Biochemist: The target is the putative HNH nuclease YajD from Clostridia: MHENHYKHKKHKEWREKVLRRDKYLCQECLRYGKRISATIAHHIKPVSEYPELKYKVENGRSLCLACHNKIHPEKGGNWK

The starting binder is a nanobody: EVQLVESGGGLVQAGGSLRLSCVASGINIRSARMAWYRQPPGNERDWVATIMRSIINYADSVKGRFTVSRDNAKNTLYLQMNSLEPEDTATYYCWDQDGFIWGQGTLVTVSS

Predicted complex (target, then binder):
Amino acid sequence: MHENHYKHKKHKEWREKVLRRDKYLCQECLRYGKRISATIAHHIKPVSEYPELKYKVENGRSLCLACHNKIHPEKGGNWK
Amino acid sequence: EVQLVESGGGLVQAGGSLRLSCVASGINIRSARMAWYRQPPGNERDWVATIMRSIINYADSVKGRFTVSRDNAKNTLYLQMNSLEPEDTATYYCWDQDGFIWGQGTLVTVSS
């Protein structure tokens, strides 16, 4: 209970910091001039390869559901 | 490739001002999502400000004191820091989100 609760709290805090930084706007839609609400904080670098970045705000990108579904880790996650 | 080079850091007394520069190559900062982060001694990097096109967002702790701007012809991002406080002491980093690239940082020390 303590470990899972602590990890859920850290993830929620990270997600909220990312969304607040991005003014709750989908960053991909904003690139094209559209102001669409974001509901997802997406990890830019995958946590499986970069566990140290899991809660780093710079590794978060705010996306709407549609853009998040287009940017699947296998489709767009090769940042190296 | 993309390179970011920060400069303009130094020692300044509380209440003073500094302007940091970040010269970019390999990207066009006019359309890039760029940011300033800072890392106080012994602490994690903290977000300071983000700019993408005409949209600029600031962390609450610096709002009203810091101003981000850019010179597209020089491909340079600026951070004007006014009313500096000892709590602003940190290494300041320029950040390219899309490339996941950091500059090497420039140290700002604010003495009381």

Where do they meet?

Structural biologist: All structures and binding effects here are computed, not measured. Numbering is sequential along each chain, not an antibody scheme. The binder's CDR2 lies against target Lys23, Leu30 and Arg31, while CDR3 covers Ile44, Lys45, Leu53, Glu58 and Asn59. The framework reaches target Arg21, Lys56 and Glu58.

Biochemist: Binder Met52 rests on target Leu30 and Arg31. Predict the consequence of p.Met52Ala for engagement.

Structural biologist: Probably far weaker engagement. No reliable bound arrangement emerges for this mutant. Alanine may be too short to cover that stretch of helix.

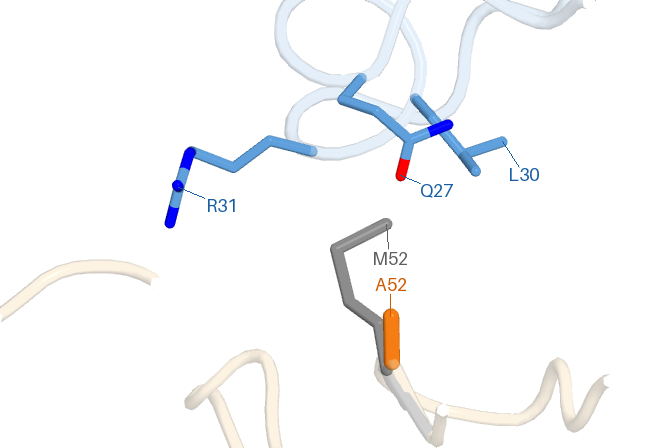
The p.Met52Ala mutant is overlaid on the earlier pose, with the old side chain gray, the new one orange, and target Gln27, Leu30 and Arg31 blue. The close-ups each come from a single predicted structure, whose polar contacts are dashed; the text follows the consensus of the predictions, so the two can differ.

Biochemist: How does binding shift, if at all, with p.Met52Tyr at that same contact?

Structural biologist: It is predicted to shift downward, again without a dependable placement. A rigid ring may fit poorly where flexible methionine can adapt.

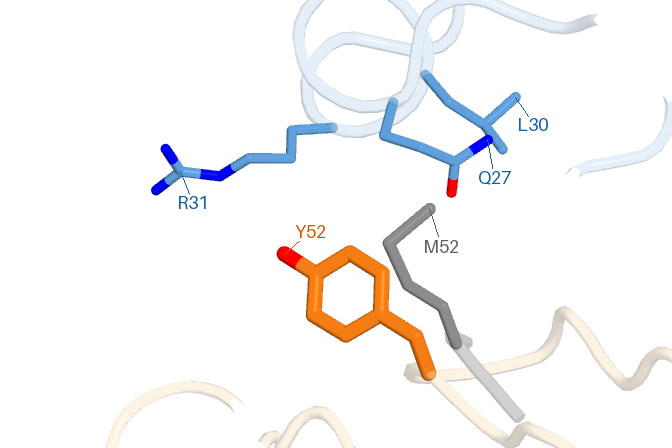
The p.Met52Tyr replacement is shown with target Gln27, Leu30 and Arg31.

Biochemist: Binder Arg33 has no lasting target contact. Is p.Arg33His an improvement or a regression?

Structural biologist: A predicted improvement, and it becomes the running best. Histidine only grazes target Gln27, so the benefit may come from removing a positive charge near target Arg21 and Arg31.

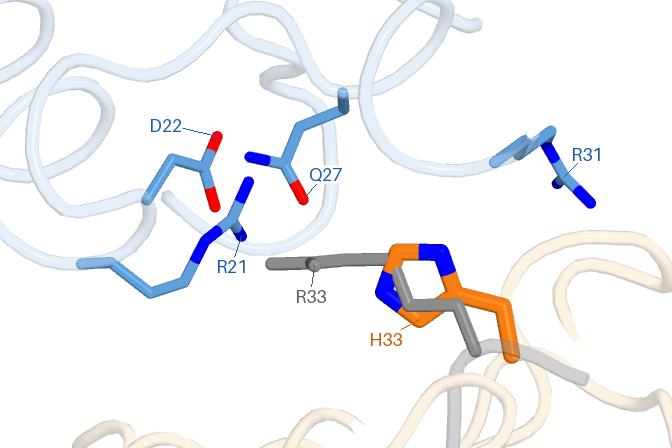
The p.Arg33His replacement is shown with target Arg21, Asp22, Gln27 and Arg31.

Biochemist: In CDR2, Ile55 leans on target Leu30. Keep or toss p.Ile55Phe?

Structural biologist: Keep; modelled binding improves, and Phe55 joins His33 in the running best. The ring spans target Asp22, Lys23, Leu25 and Leu30. The backbone of binder Ile56 gains a hydrogen bond to target Lys23, and binder Asn57 bonds to the target backbone at Arg20 and Arg21. Broader nonpolar packing probably settles these neighbours into place.

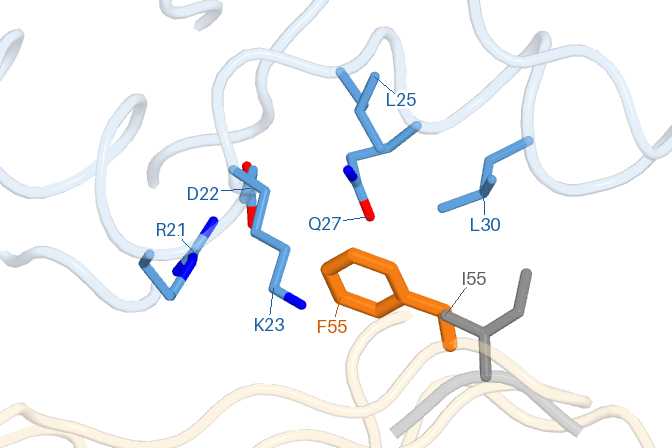
The p.Ile55Phe replacement is shown with target Asp22, Lys23, Leu25 and Leu30.

Biochemist: Is the binder improved by p.Phe55Gln, which exchanges that ring for an amide?

Structural biologist: It appears not; predicted binding worsens. Glutamine retains target Leu30 and hydrogen-bonds to Arg35, but the wider packing goes, as do the neighbouring bonds to target Lys23 and Arg20. Binder Lys63 also approaches the similarly charged target Lys23. One new bond apparently cannot repay those costs.

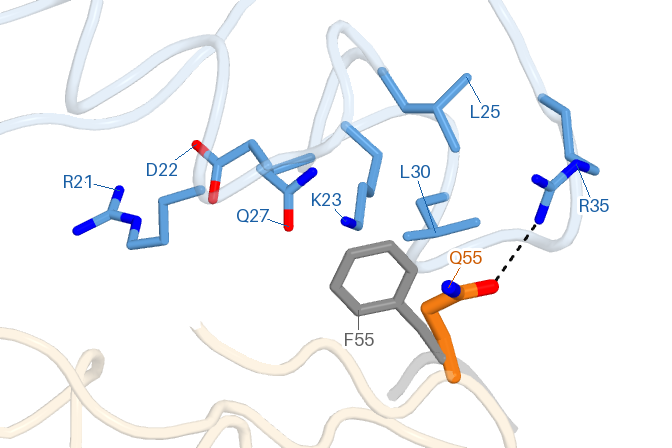
The p.Phe55Gln replacement is shown with target Lys23, Leu25, Leu30 and Arg35.

Biochemist: Binder Ile56 bonds to target Lys23 through its backbone. Would p.Ile56Asp strengthen the grip?

Structural biologist: No, computed binding stays roughly where it was. The bond survives, probably because it needs no particular side chain. A new backbone hydrogen bond from binder Ser54 to target Arg35 brings no evident benefit.

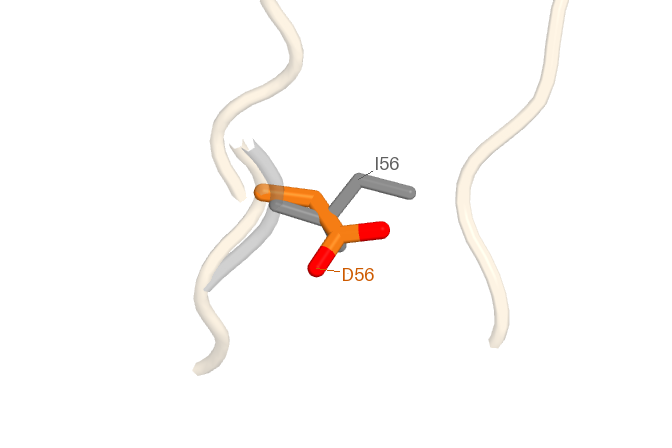
The p.Ile56Asp replacement is shown with no target residue close enough to draw.

Biochemist: In CDR3, Gln97 sits against target Ile44. What does p.Gln97Gly do to engagement?

Structural biologist: Far weaker engagement is expected. Glycine holds no consistent contact. It probably leaves target Ile44 less covered and may also loosen the binder's loop.

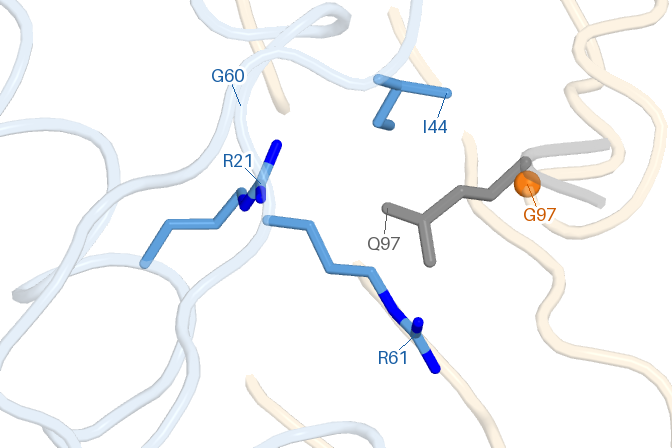
The p.Gln97Gly replacement is shown with target Arg21, Ile44, Gly60 and Arg61.

Biochemist: In the running best, Met52 touches just target Leu30. Does binding shift with p.Met52Val?

Structural biologist: Downward, in the prediction. Valine touches target Leu30 and Arg31, while binder His33 and Arg53 gain contacts with target Gln27 and Arg31, respectively. However, binder Phe55 leaves target Asp22, and the hydrogen bonds to target Lys23 and Arg20 disappear. The short, branched side chain may seat CDR2 less favorably.

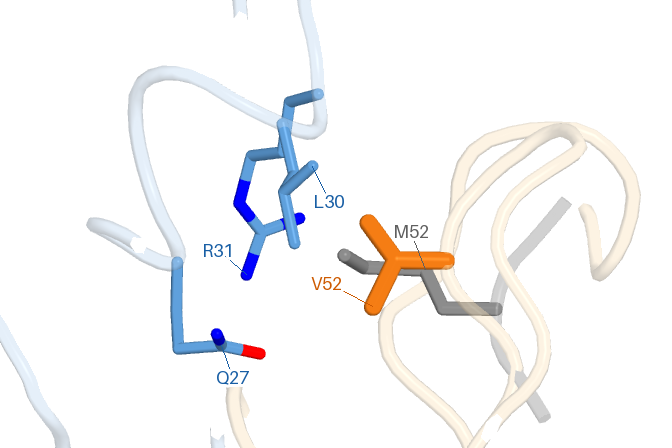
The p.Met52Val replacement is shown with target Gln27, Leu30 and Arg31.

Biochemist: Back at the backbone contact with target Lys23, is p.Ile56Phe an improvement or a regression?

Structural biologist: Neither; it is predicted to perform on par. The bond persists, as with aspartate, suggesting that this side chain lies outside the interface.

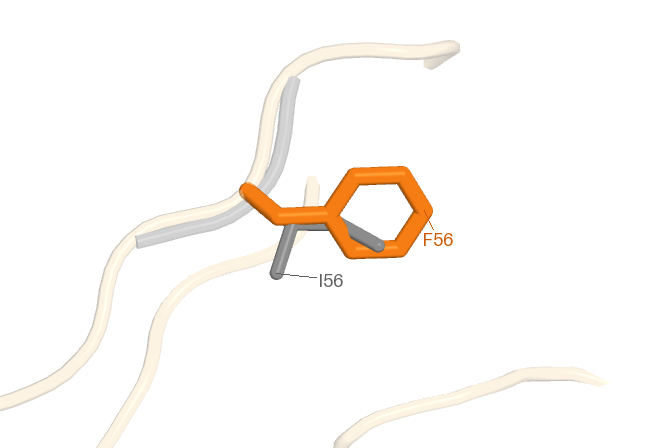
The p.Ile56Phe replacement is shown with no target residue within drawing range.

Biochemist: Binder Phe55 covers target Asp22, Lys23, Leu25 and Leu30. Keep or toss p.Phe55Tyr?

Structural biologist: Toss; computed binding worsens. Of those four, only Leu30 remains in contact. Binder Met52 gains target Arg31, but the hydrogen bonds to target Lys23 and Arg20 are lost. The added hydroxyl may be hard to bury, displacing the ring.

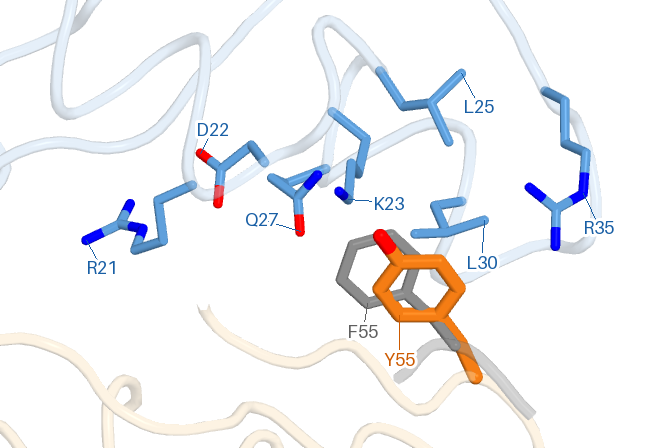
The p.Phe55Tyr replacement is shown with target Asp22, Lys23, Leu25 and Leu30.

Biochemist: In the running best, CDR3's Asp98 forms a salt bridge with target Arg31. Is the binder improved by p.Asp98Tyr?

Structural biologist: It appears not; predicted binding is about the same. Tyrosine and binder Met52 both settle against that arginine, so packing may offset the lost charge pair.

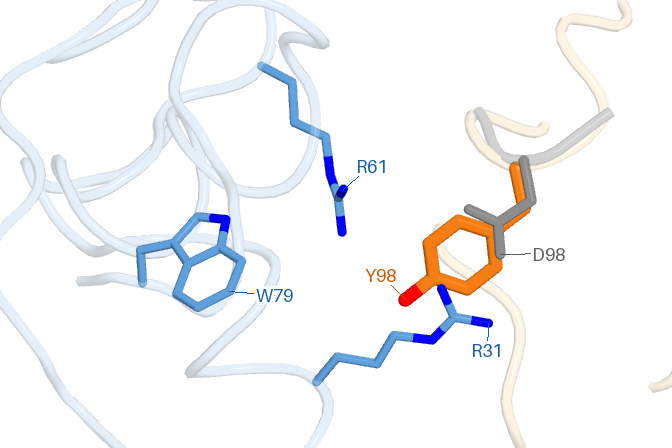
The p.Asp98Tyr replacement is shown with target Arg31, Arg61 and Trp79.

Biochemist: Would p.Asp98Gln, putting a neutral amide at that salt bridge, strengthen the grip?

Structural biologist: No, the modelled grip stays about level. Glutamine merely brushes target Arg31, which binder Met52 again contacts. The bridge may contribute little overall.

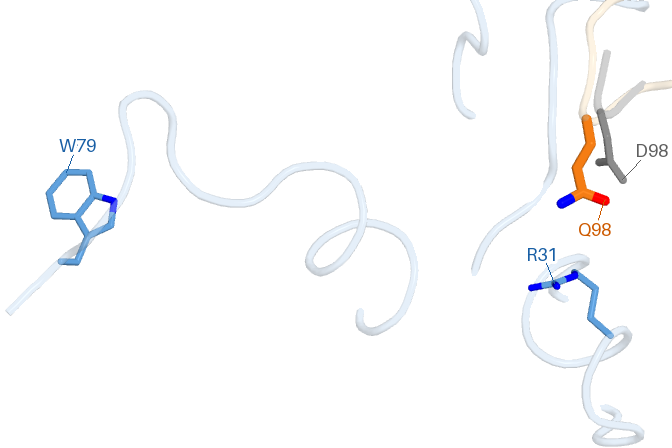
The p.Asp98Gln replacement is shown with target Arg31 and Trp79.

Biochemist: Predict the consequence of p.Asp98Gly, which removes the bridging side chain altogether.

Structural biologist: Probably no real change in engagement, although glycine has no stable target contact. Salt bridges often barely repay the cost of taking their charges away from water, which may apply here.

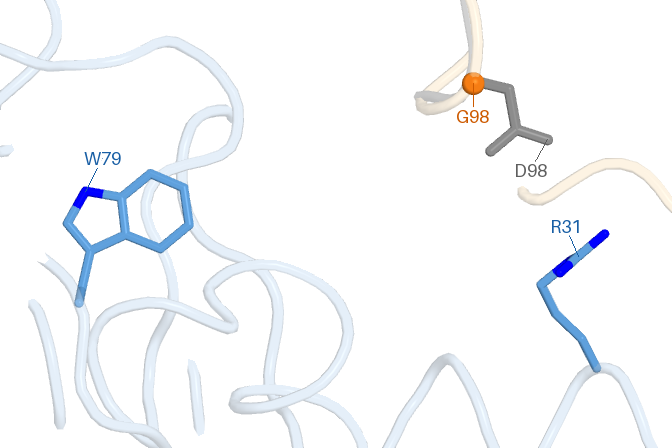
The p.Asp98Gly replacement is shown with target Arg31 and Trp79.

Biochemist: CDR3's Phe100 nestles among target Ile44, Lys45, Leu53 and Asn59. How does binding shift, if at all, with p.Phe100Asn?

Structural biologist: Predicted binding shifts sharply downward, and the mutant cannot be placed with confidence. A small polar amide probably cannot replace the ring's cover of the nonpolar target Ile44 and Leu53.

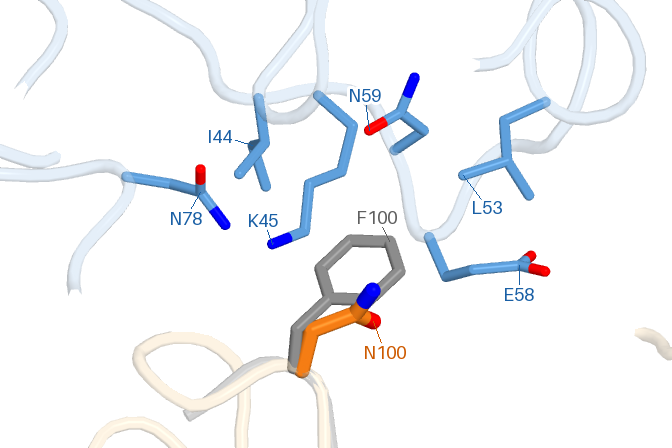
The p.Phe100Asn mutant is overlaid on the earlier pose beside target Ile44, Lys45, Leu53 and Asn59.

Biochemist: Next door, binder Gly99 makes no sustained contact. Is p.Gly99Tyr an improvement or a regression?

Structural biologist: Neither; it is computed to be on par. Binder His33 and Met52 pick up target Gln27 and Arg31, respectively, but tyrosine finds no regular partner and probably faces solvent.

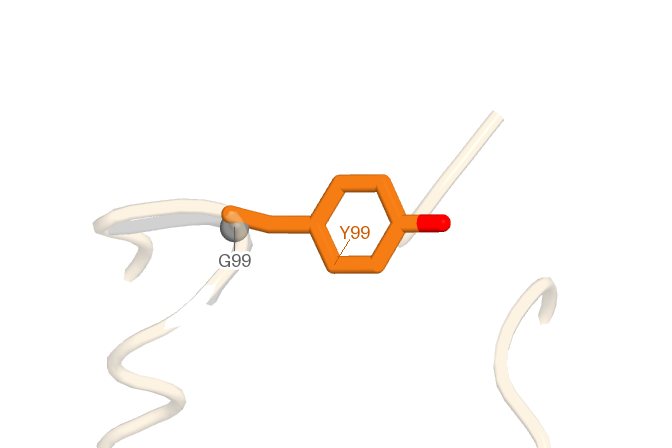
The p.Gly99Tyr replacement is shown with no target residue near enough to include.

Biochemist: In CDR1, His33 just skims target Gln27. Keep or toss p.His33Tyr?

Structural biologist: Either; predicted binding is essentially unaffected, so histidine stays. Tyrosine hydrogen-bonds to target Arg21 and Asp22 and lies against Asp22 and Gln27. Binder Gln97 gains a bond to target Gln27, while binder Ile56 loses its bond to target Lys23. These changes may cancel, or shedding arginine's charge may be what matters here.

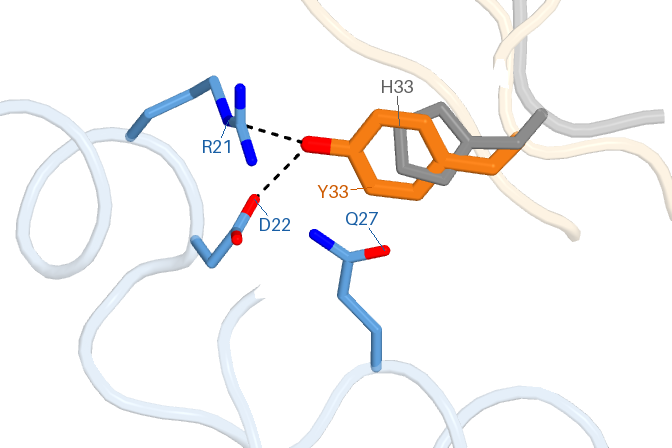
The p.His33Tyr replacement is shown with target Arg21, Asp22 and Gln27.

Biochemist: Returning to the salt bridge with target Arg31, is the binder improved by p.Asp98Asn?

Structural biologist: It appears not; the prediction hardly changes. Asparagine keeps no firm contact, and binder Met52 gains target Arg31. The charge again looks dispensable.

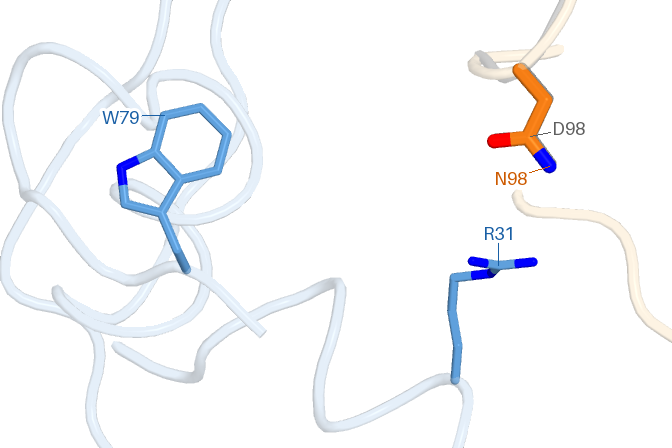
The p.Asp98Asn replacement is shown with target Arg31 and Trp79.

Biochemist: Would p.Phe55Val strengthen the grip where the ring meets target Asp22, Lys23, Leu25 and Leu30?

Structural biologist: No, it is expected to weaken it. Valine scarcely reaches target Leu30. Binder Met52 gains target Arg31, but binder Ile56 and Asn57 lose their hydrogen bonds to the target. Valine seems too small to span the patch.

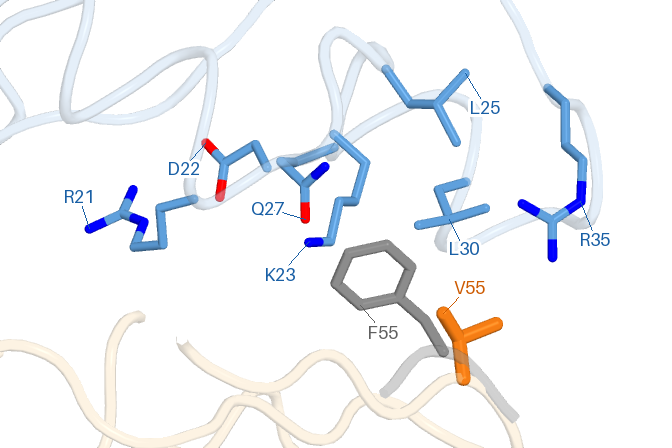
The p.Phe55Val replacement is shown with target Asp22, Lys23, Leu25 and Leu30.

Biochemist: Which design is best overall?

Structural biologist: The one carrying p.Arg33His + p.Ile55Phe, predicted to bind far better than the start, with a confidently modelled interface: EVQLVESGGGLVQAGGSLRLSCVASGINIRSAHMAWYRQPPGNERDWVATIMRSFINYADSVKGRFTVSRDNAKNTLYLQMNSLEPEDTATYYCWDQDGFIWGQGTLVTVSS

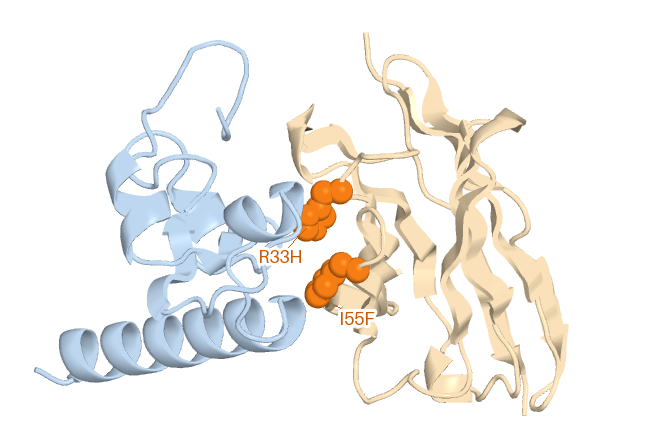
The whole final complex shows the target in pale blue and the binder in pale orange, with the changed side chains, His33 and Phe55, as orange spheres.

Biochemist: What does this target want from a binder?

Structural biologist: The predictions favor covering two nonpolar patches. Around target Leu25 and Leu30, they favor flexible methionine at binder position 52 and phenylalanine at 55, alongside hydrogen bonds from binder Ile56 and Asn57. Around target Ile44 and Leu53, they favor glutamine's reach at binder position 97 and an aromatic ring at 100, though each is compared with only one alternative.

The framework contacts remain untested: binder Tyr37 and Trp47 meet target Arg21, binder Tyr37, Trp95 and Trp102 meet target Glu58, and binder Glu44 pairs with target Lys56.

Binder position 33 does better with histidine or tyrosine than with arginine, while 56, 98 and 99 accept the replacements tried without gain. The predictions argue against shrinking the side chains at 52, 55, 97 or 100, putting tyrosine at 52, or adding polarity at 55.